The starting design was a 126-residue nanobody modelled against the bacterial competence protein ComFB, with all three CDR loops and some framework resting on a largely helical surface.

Target: MEIHNYMEEAVKEVLDGILSQREDVCKCDVCRSDMMAWALNRLPSKYVATQKGRVYTKLDEINIQFKTDIIKEVVRAVEYVKDKPRH

Starting design: QVQLVESGGGLVQAGGSLRLSCAASGNISRISIMGWYRQTPGSQRELVATILFFLGGYAGNTNYVDSVKGRFTISGDNAKNTVYLQMSSLKPEDTAVYYCNLEQIGKGPGPDDEYWGQGTQVTVSS

Backbone model:
């Protein structure tokens, strides 16, 4: 049995989708990690317990308003890191 | 200030199609979430679809409520600051007043500015 924060998977999926549409931001591992951390610190946690090897559940269990909230925070994170890269 | 003007509503038979438009004007920030809500009498407004909208850039990252997936498509025309809701395979339960919404994503902490259109009636007859 493993515990993980499902919000990490959700934010990663949203971030990857947004970055695939942007050519004006750095996508290196440092910048991606900074974007992830910024967004995750501003979103509620969703810890879940799963058995080892079991695929845990999808963004589609999250209602449209909560998905929209995730998108907003990820966009803010991308803009923040774009203006202040650590590299 | 931002103003939103909806158009394209009307009466249509079940199985038919309509295209709603929402034109935004005024001081629109560079990044917005635009979307459509709908409301029937005696109920709360329901979020139907959203789109991430960059002024002078792109529109994408769409989301839909489950009941309209595969039937409704939200899209944007950034040159005209306009979003569309293409509604297909319409059902009587889609009958509602449809409202355009724009939420400006601010640069700092605090709530984002939110704007609403006056709504357009969609009626789907059986």
């Amino acid at each position: 049995m493993e515990i993980h924060n499902y919000m990490e998977e959700a934010v990663k999926e949203v971030l990857d989708g947004i970055l695939s549409q942007r050519e004006d931001v750095c996508k290196c591992d440092v910048c991606r990690s900074d974007m992830m951390a910024w967004a995750l610190n501003r979103l509620p946690s969703k810890y879940v317990a799963t058995q080892k090897g079991r695929v845990y559940t999808k963004l589609d269990e999250i209602n449209i308003q909560f998905k929209t909230d995730i998108i907003k925070e990820v966009v803010r994170a991308v803009e923040y890191v774009k203006d202040k890269p650590r590299h | 200030q931002v103003q939103l003007v909806e158009s394209g509503g009307g009466l249509v038979q079940a199985g038919g199609s309509l295209r709603l438009s929402c034109a935004a004007s005024g001081n629109i920030s560079r990044i917005s979430i635009m979307g459509w809500y709908r409301q029937t009498p005696g109920s709360q407004r329901e979020l139907v679809a959203t789109i991430l909208f960059f002024l002078g850039g792109y529109a994408g990252n769409t989301n839909y409520v489950d009941s309209v997936k595969g039937r409704f498509t939200i899209s944007g025309d950034n040159a005209k600051n306009t979003v569309y809701l293409q509604m297909s395979s319409l059902k009587p339960e889609d009958t509602a007043v449809y409202y355009c919404n724009l939420e400006q994503i601010g640069k700092g902490p605090g709530p984002d500015d939110e704007y609403w259109g006056q709504g357009t009636q969609v009626t789907v007859s059986s």

Numbering is sequential along each chain. The binder's Ile31 and Leu52 packed against target Val75, while its Arg30, Glu103 and Asp112 formed salt bridges with target Glu79, Lys72 and Arg76, respectively. All structures and binding changes here were computed, and none was measured experimentally. Swaps always alter the binder, and each mutant was built on, and compared with, the best design so far.

## Mutant 1

The swaps were p.Arg30Lys, p.Phe54Gly, p.Ile105Pro and p.Gly106Ser. Besides Arg30's bridge, Phe54 had touched target Arg22, Ile105 Lys72 and Arg76, and Gly106 faintly Arg76. The predicted loss was large. No reliable binding arrangement emerged, leaving the cause unclear.

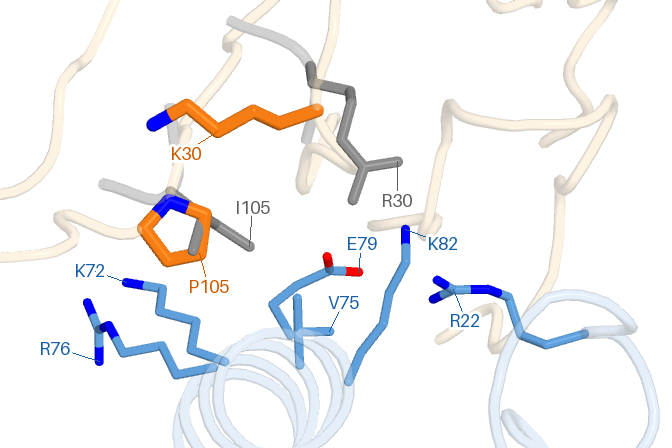
Swaps p.Ile105Pro and p.Arg30Lys near target Lys72, Arg76 and Glu79, with old side chains gray, new ones orange and target residues blue. Dashes in these pictures mark polar contacts in a single prediction; the text goes by what most predictions agree on, which may be fewer bonds.

## Mutant 2

Here p.Arg30Lys and p.Phe54Gly joined p.Ile33Val and p.Thr50Leu. Ile33 had packed on target Lys72, and Thr50 had grazed Ile64 and Thr68. The mutant came out behind in the prediction. Leu50 reached target Thr68, but the other three positions lost their contacts, probably outweighing that addition.

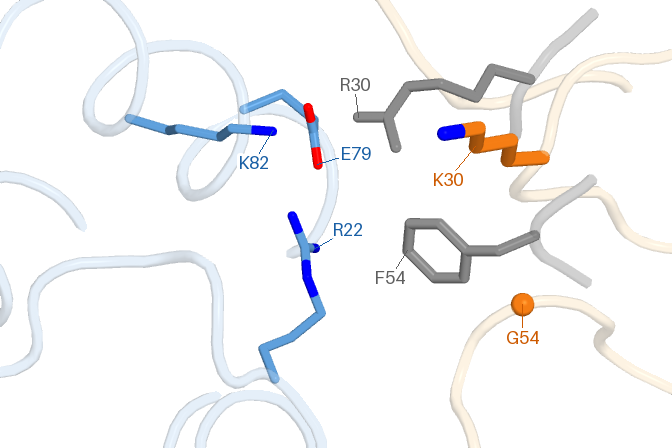
Swaps p.Arg30Lys and p.Phe54Gly near target Arg22 and Glu79.

## Mutant 3

This mutant combined p.Ile33Leu, p.Thr50Phe and p.Phe54Gln, beside target Lys72, Thr68 and Arg22 respectively, with p.Gly57His at a contact-free position. The predicted effect was positive, and all four were carried forward. Phe50 covered target Ile64, Lys67, Thr68 and Ile71, Leu33 added Thr68, and binder Tyr37 hydrogen-bonded to target Gln65. Burying more nonpolar surface plausibly helped, although Arg30 lost its bridge.

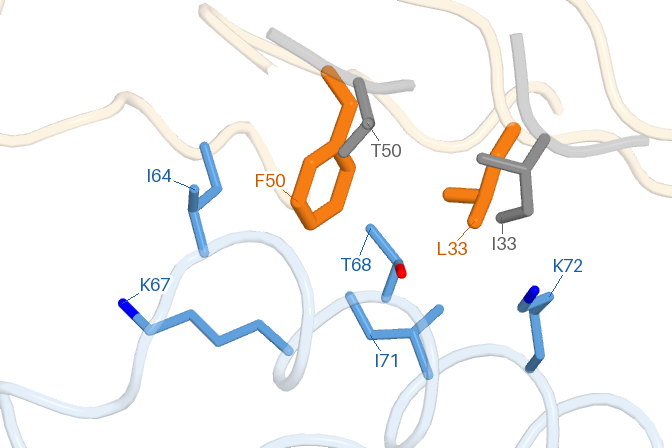
Swaps p.Thr50Phe and p.Ile33Leu beside target Ile64, Thr68, Ile71 and Lys72.

## Mutant 4

The swaps p.Gly56Lys and p.Tyr58Gly replaced residues then lacking steady contacts, while p.Gly106Lys replaced one whose backbone bonded to target Arg76. A predicted gain followed, and all three were kept. The backbone bond persisted, and binder Gln54 and His57 engaged target Arg22, suggesting that CDR2 had settled differently.

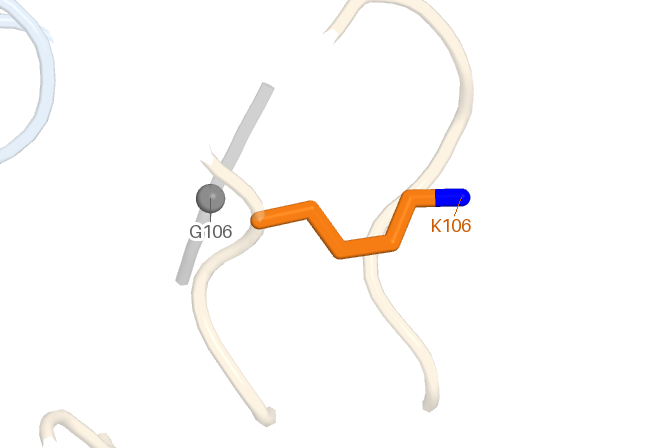
Swap p.Gly106Lys, with no target residue close enough to draw.

## Mutant 5

Next came p.Arg30Asn, p.Leu52Val and p.Ala59His. Arg30 had no steady partner, Leu52 touched target Ile18, Ile71 and Val75, and Ala59's backbone bonded to Gln21. Binding was predicted to be far worse. His59 lost that bond, and Val52 retained only target Ile71, probably being too short to span the hydrophobic patch.

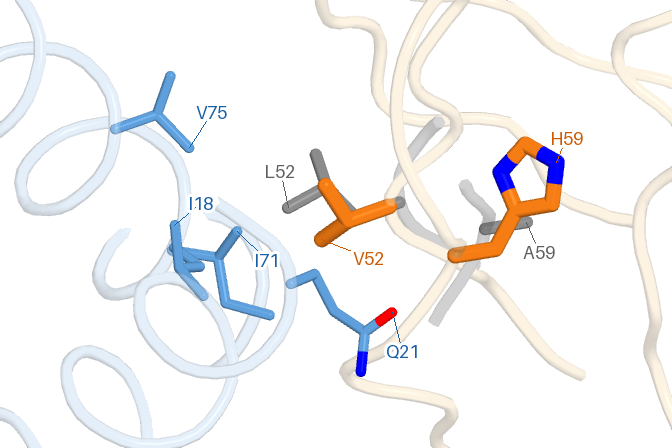
Swaps p.Leu52Val and p.Ala59His near target Ile18, Gln21, Ile71 and Val75.

## Mutant 6

With p.Phe50Gly came p.Gly58Ser and p.Asp112Ile. Phe50 had covered the target's Ile64–Ile71 patch, Gly58 had brushed Gln21, and Asp112 had paired with Arg76. The predicted effect was strongly negative. Gly50 touched nothing steadily and Ile112 merely packed on target Lys72, so lost packing and lost charge may both have mattered.

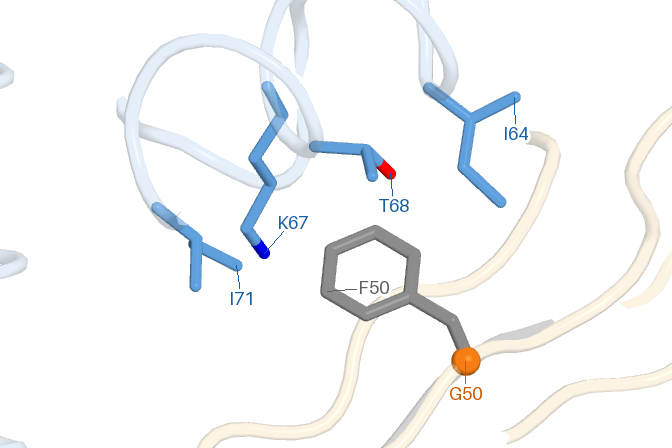
Swap p.Phe50Gly beside target Ile64, Lys67, Thr68 and Ile71.

## Mutant 7

Here p.Phe50Met accompanied p.Glu103Arg and p.Lys107Asn, which replaced the salt-bridge partners of target Lys72 and Asp83. The mutant came out far behind in the prediction. Both bridges vanished, and Met50 only grazed target Thr68, suggesting that a flexible chain substituted poorly for a flat ring.

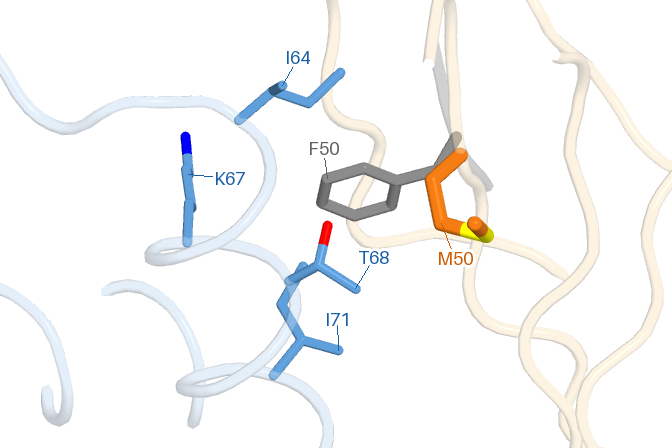
Swap p.Phe50Met beside target Ile64, Lys67, Thr68 and Ile71.

## Mutant 8

The pair p.Phe50Thr and p.Leu52Phe altered the two residues sharing target Ile71. The predicted loss was large. Thr50 scarcely reached target Thr68, and Phe52 held only Val75. A ring at 52 apparently could not replace the one at 50.

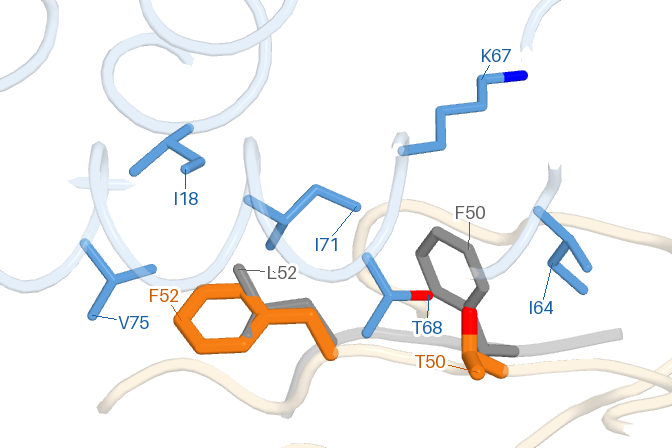
Swaps p.Phe50Thr and p.Leu52Phe near target Ile18, Thr68, Ile71 and Val75.

## Mutant 9

This time p.Leu52Phe, on the target's Ile18 patch, came with p.Arg30Met, p.Ala59Leu and p.Glu103Arg. Arg30 had been free, Ala59 bonded to target Gln21, and Glu103 paired with Lys72. The set was predicted to diminish binding sharply. Positions 52 and 59 kept their contacts, while Arg103 turned to target Thr68 and Asp69. Losing the Lys72 bridge was a plausible cause, though not isolated.

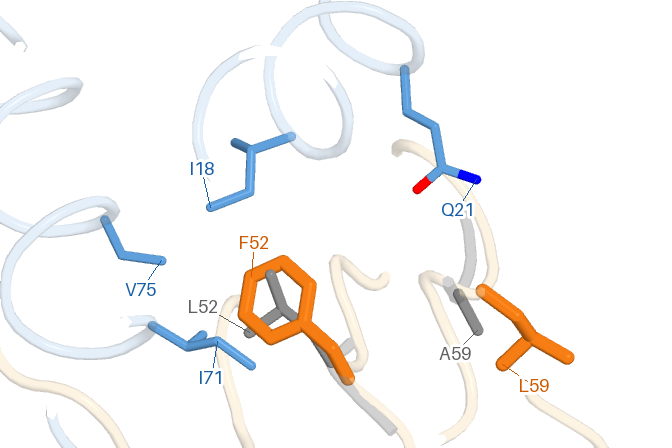
Swaps p.Leu52Phe and p.Ala59Leu near target Ile18, Gln21, Ile71 and Val75.

## Mutant 10

The CDR1 swaps p.Arg30Asp and p.Ser32Asn replaced residues without steady target contacts. They were predicted to boost binding, and both were carried forward. Neither new residue made steady contact, but binder Asn61 gained packing and a hydrogen bond with the target at Ile18. Removing positive charge near target Arg22 and Lys82 might have helped, although earlier neutral replacements at 30 appeared in losing mutants.

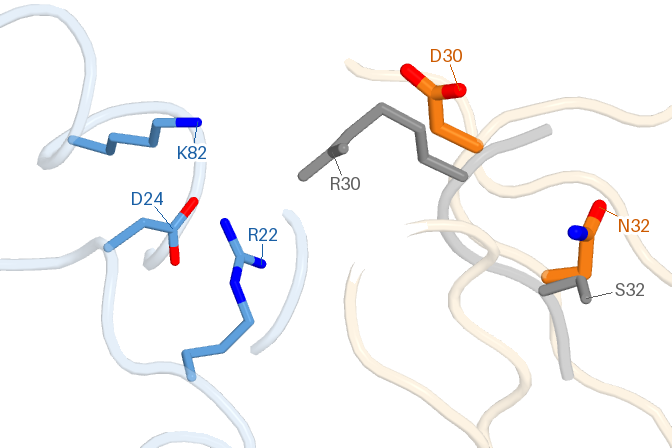
Swaps p.Arg30Asp and p.Ser32Asn near target Arg22, Asp24 and Lys82.

## Mutant 11

Alongside p.Phe50Ile, on the target's Ile64–Ile71 patch, p.Ile105Leu changed a residue spanning target Lys72, Val75 and Arg76. The result was a large predicted loss. Ile50 made only glancing contacts and Leu105 kept just target Lys72, suggesting that shape mattered as well as hydrophobicity.

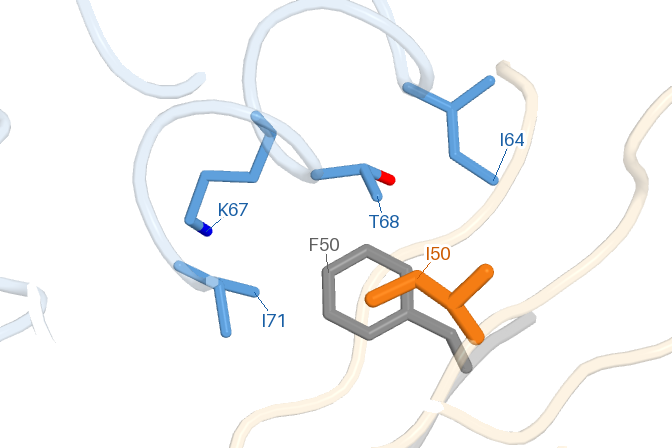
Swap p.Phe50Ile beside target Ile64, Lys67, Thr68 and Ile71.

## Mutant 12

The swaps were p.Leu33Ile, p.Gln54Met, p.His57Lys and p.Gly110Pro. Leu33 had touched target Thr68, Ile71 and Lys72, Gln54 had bonded to Arg22, His57 to Arg22 and Asp24, and Gly110 was free. The mutant was predicted to bind much worse. Ile33 kept only target Lys72, and those hydrogen bonds disappeared, probably loosening CDR2's hold.

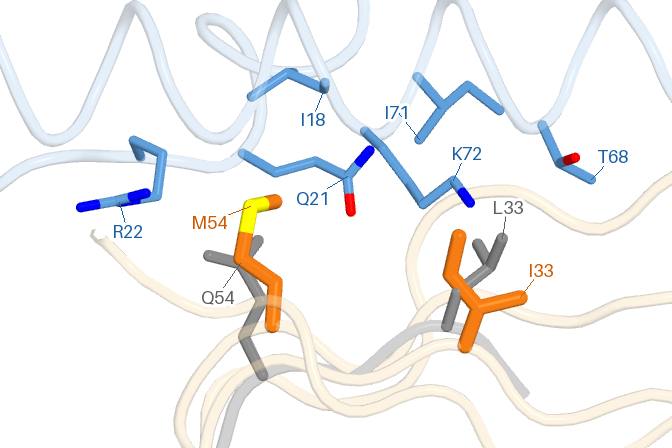
Swaps p.Leu33Ile and p.Gln54Met near target Arg22, Thr68, Ile71 and Lys72.

## Mutant 13

Here p.Leu33Tyr and p.Ile105Phe enlarged two residues on target Lys72, while p.Lys107Arg changed the partner of target Glu79 and Asp83. The predicted effect was negative. Arg107 kept both bridges, but the rings shifted along the helix and binder Phe50 lost target Ile64 and Lys67, perhaps through crowding.

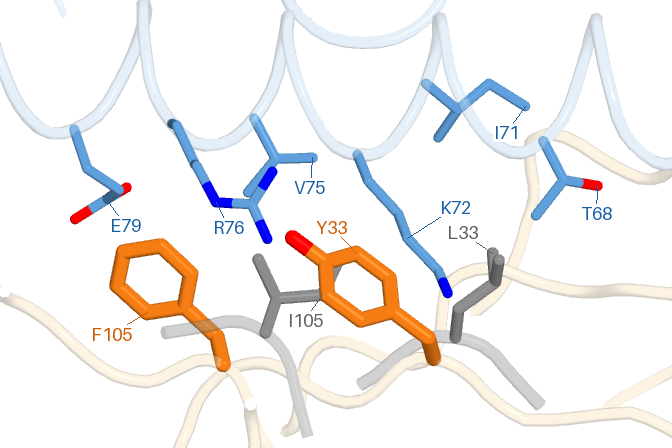
Swaps p.Ile105Phe and p.Leu33Tyr near target Lys72, Val75, Arg76 and Glu79.

## Mutant 14

This mutant combined p.Leu33Ile, p.Phe50Thr, p.His57Gly and p.Asp112Asn. Leu33 and Phe50 had shared target Thr68 and Ile71, His57 had held Arg22 and Asp24, and Asp112 had bridged Lys72 and Arg76. It came out far behind in the prediction. Gly57 barely made contact, while Thr50 and Asn112 hydrogen-bonded to target Thr68 and Arg76, apparently poor compensation for lost packing and salt bridges.

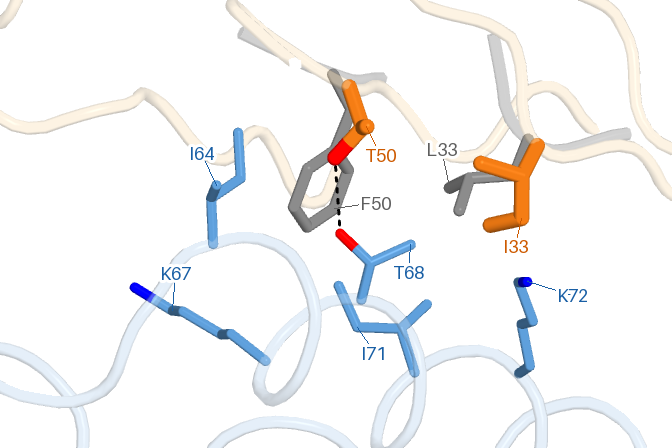
Swaps p.Phe50Thr and p.Leu33Ile beside target Ile64, Thr68, Ile71 and Lys72.

## Mutant 15

The swaps p.Phe50Leu and p.Leu52Tyr altered the packing around target Ile71, p.Ala59Thr a light touch on Gln21, and p.Asp112Thr the bridges to Lys72 and Arg76. The predicted effect was strongly negative. The complex could not be modelled confidently, so no contacts explained it.

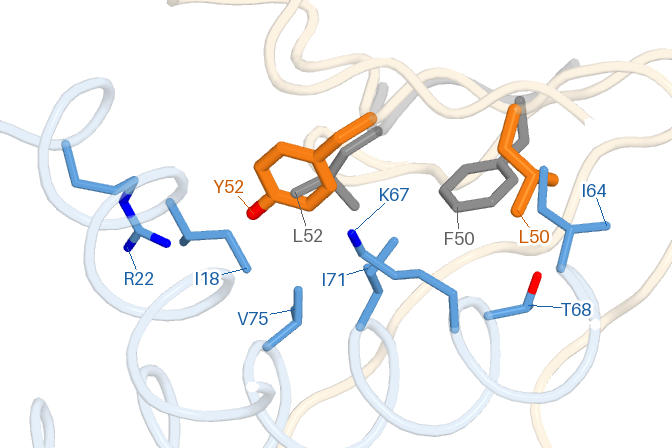
Swaps p.Phe50Leu and p.Leu52Tyr near target Ile18, Ile64, Ile71 and Val75.

## Mutant 16

Next were p.Ile31Tyr, p.His57Phe, p.Gly58Lys and p.Glu103Asp. Ile31 had touched target Val75 and Glu79, His57 Arg22 and Asp24, and Glu103 Lys72, while Gly58 was free. A predicted loss followed. Tyr31 added hydrogen bonds and Asp103 kept the bridge, but Phe57 could only pack. Its missing hydrogen bonds, with those lost by binder Gln54 and Asn61, may have tipped the balance.

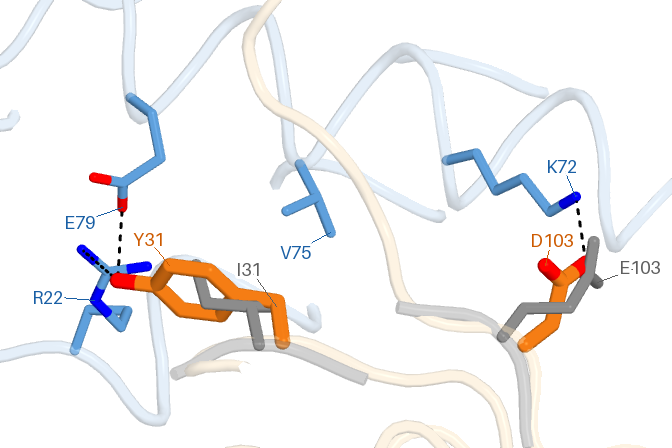
Swaps p.Ile31Tyr and p.Glu103Asp near target Arg22, Lys72, Val75 and Glu79.

## Mutant 17

Here p.Phe50Leu joined p.Gly58Gln, p.Ile105Leu and p.Asp112Tyr. Phe50 had covered its usual patch, Gly58 was free, and Ile105 and Asp112 both met target Lys72 and Arg76. Binding was predicted to be far worse. Leu50 held only target Thr68, Leu105 only Val75, and Tyr112 traded salt bridges for packing and a hydrogen bond, all plausible costs.

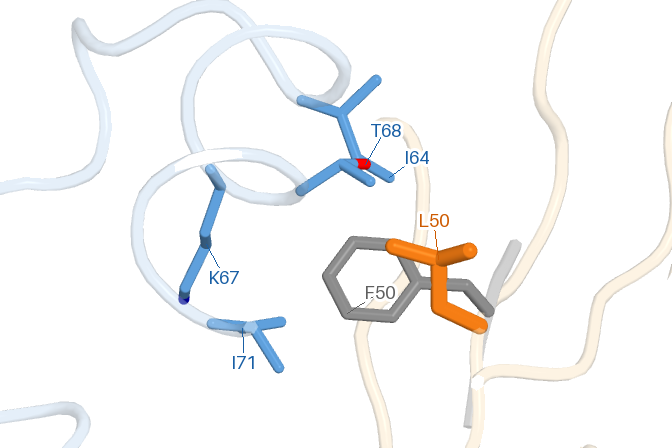
Swap p.Phe50Leu beside target Ile64, Lys67, Thr68 and Ile71.

## What the target wants

The best design overall was mutant 10, which also carried the swaps from mutants 3 and 4. It was predicted to bind far better than the start, with a confidently modelled interface.

Final design: QVQLVESGGGLVQAGGSLRLSCAASGNISDINLMGWYRQTPGSQRELVAFILFQLKHGAGNTNYVDSVKGRFTISGDNAKNTVYLQMSSLKPEDTAVYYCNLEQIKKGPGPDDEYWGQGTQVTVSS

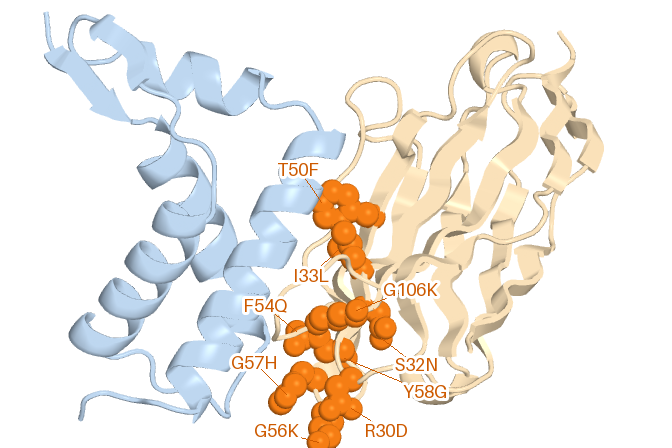
The final complex, with the target pale blue, the binder pale orange and changed side chains as orange spheres.

The predictions favored a hydrophobic centre: binder Phe50 across target Ile64, Lys67, Thr68 and Ile71, and Leu52 across Ile18, Ile71 and Val75, flanked by the binder's aliphatic Ile31, Leu33 and Ile105. Around it, they favored hydrogen-bonding Gln54 and His57 facing the target's Arg22–Asp24 loop, acidic Glu103 and Asp112 facing target Lys72 and Arg76, and basic Lys107 facing target Glu79 and Asp83. Binder framework residues Tyr37 and Asn61 added hydrogen bonds to target Gln65 and Ile18.

They disfavored nonaromatic residues at binder position 50, resizing Leu52, rings at 33 and 105, and removing the acidic charges in CDR3. Every mutant carried several swaps, so these preferences remain inferences from combinations.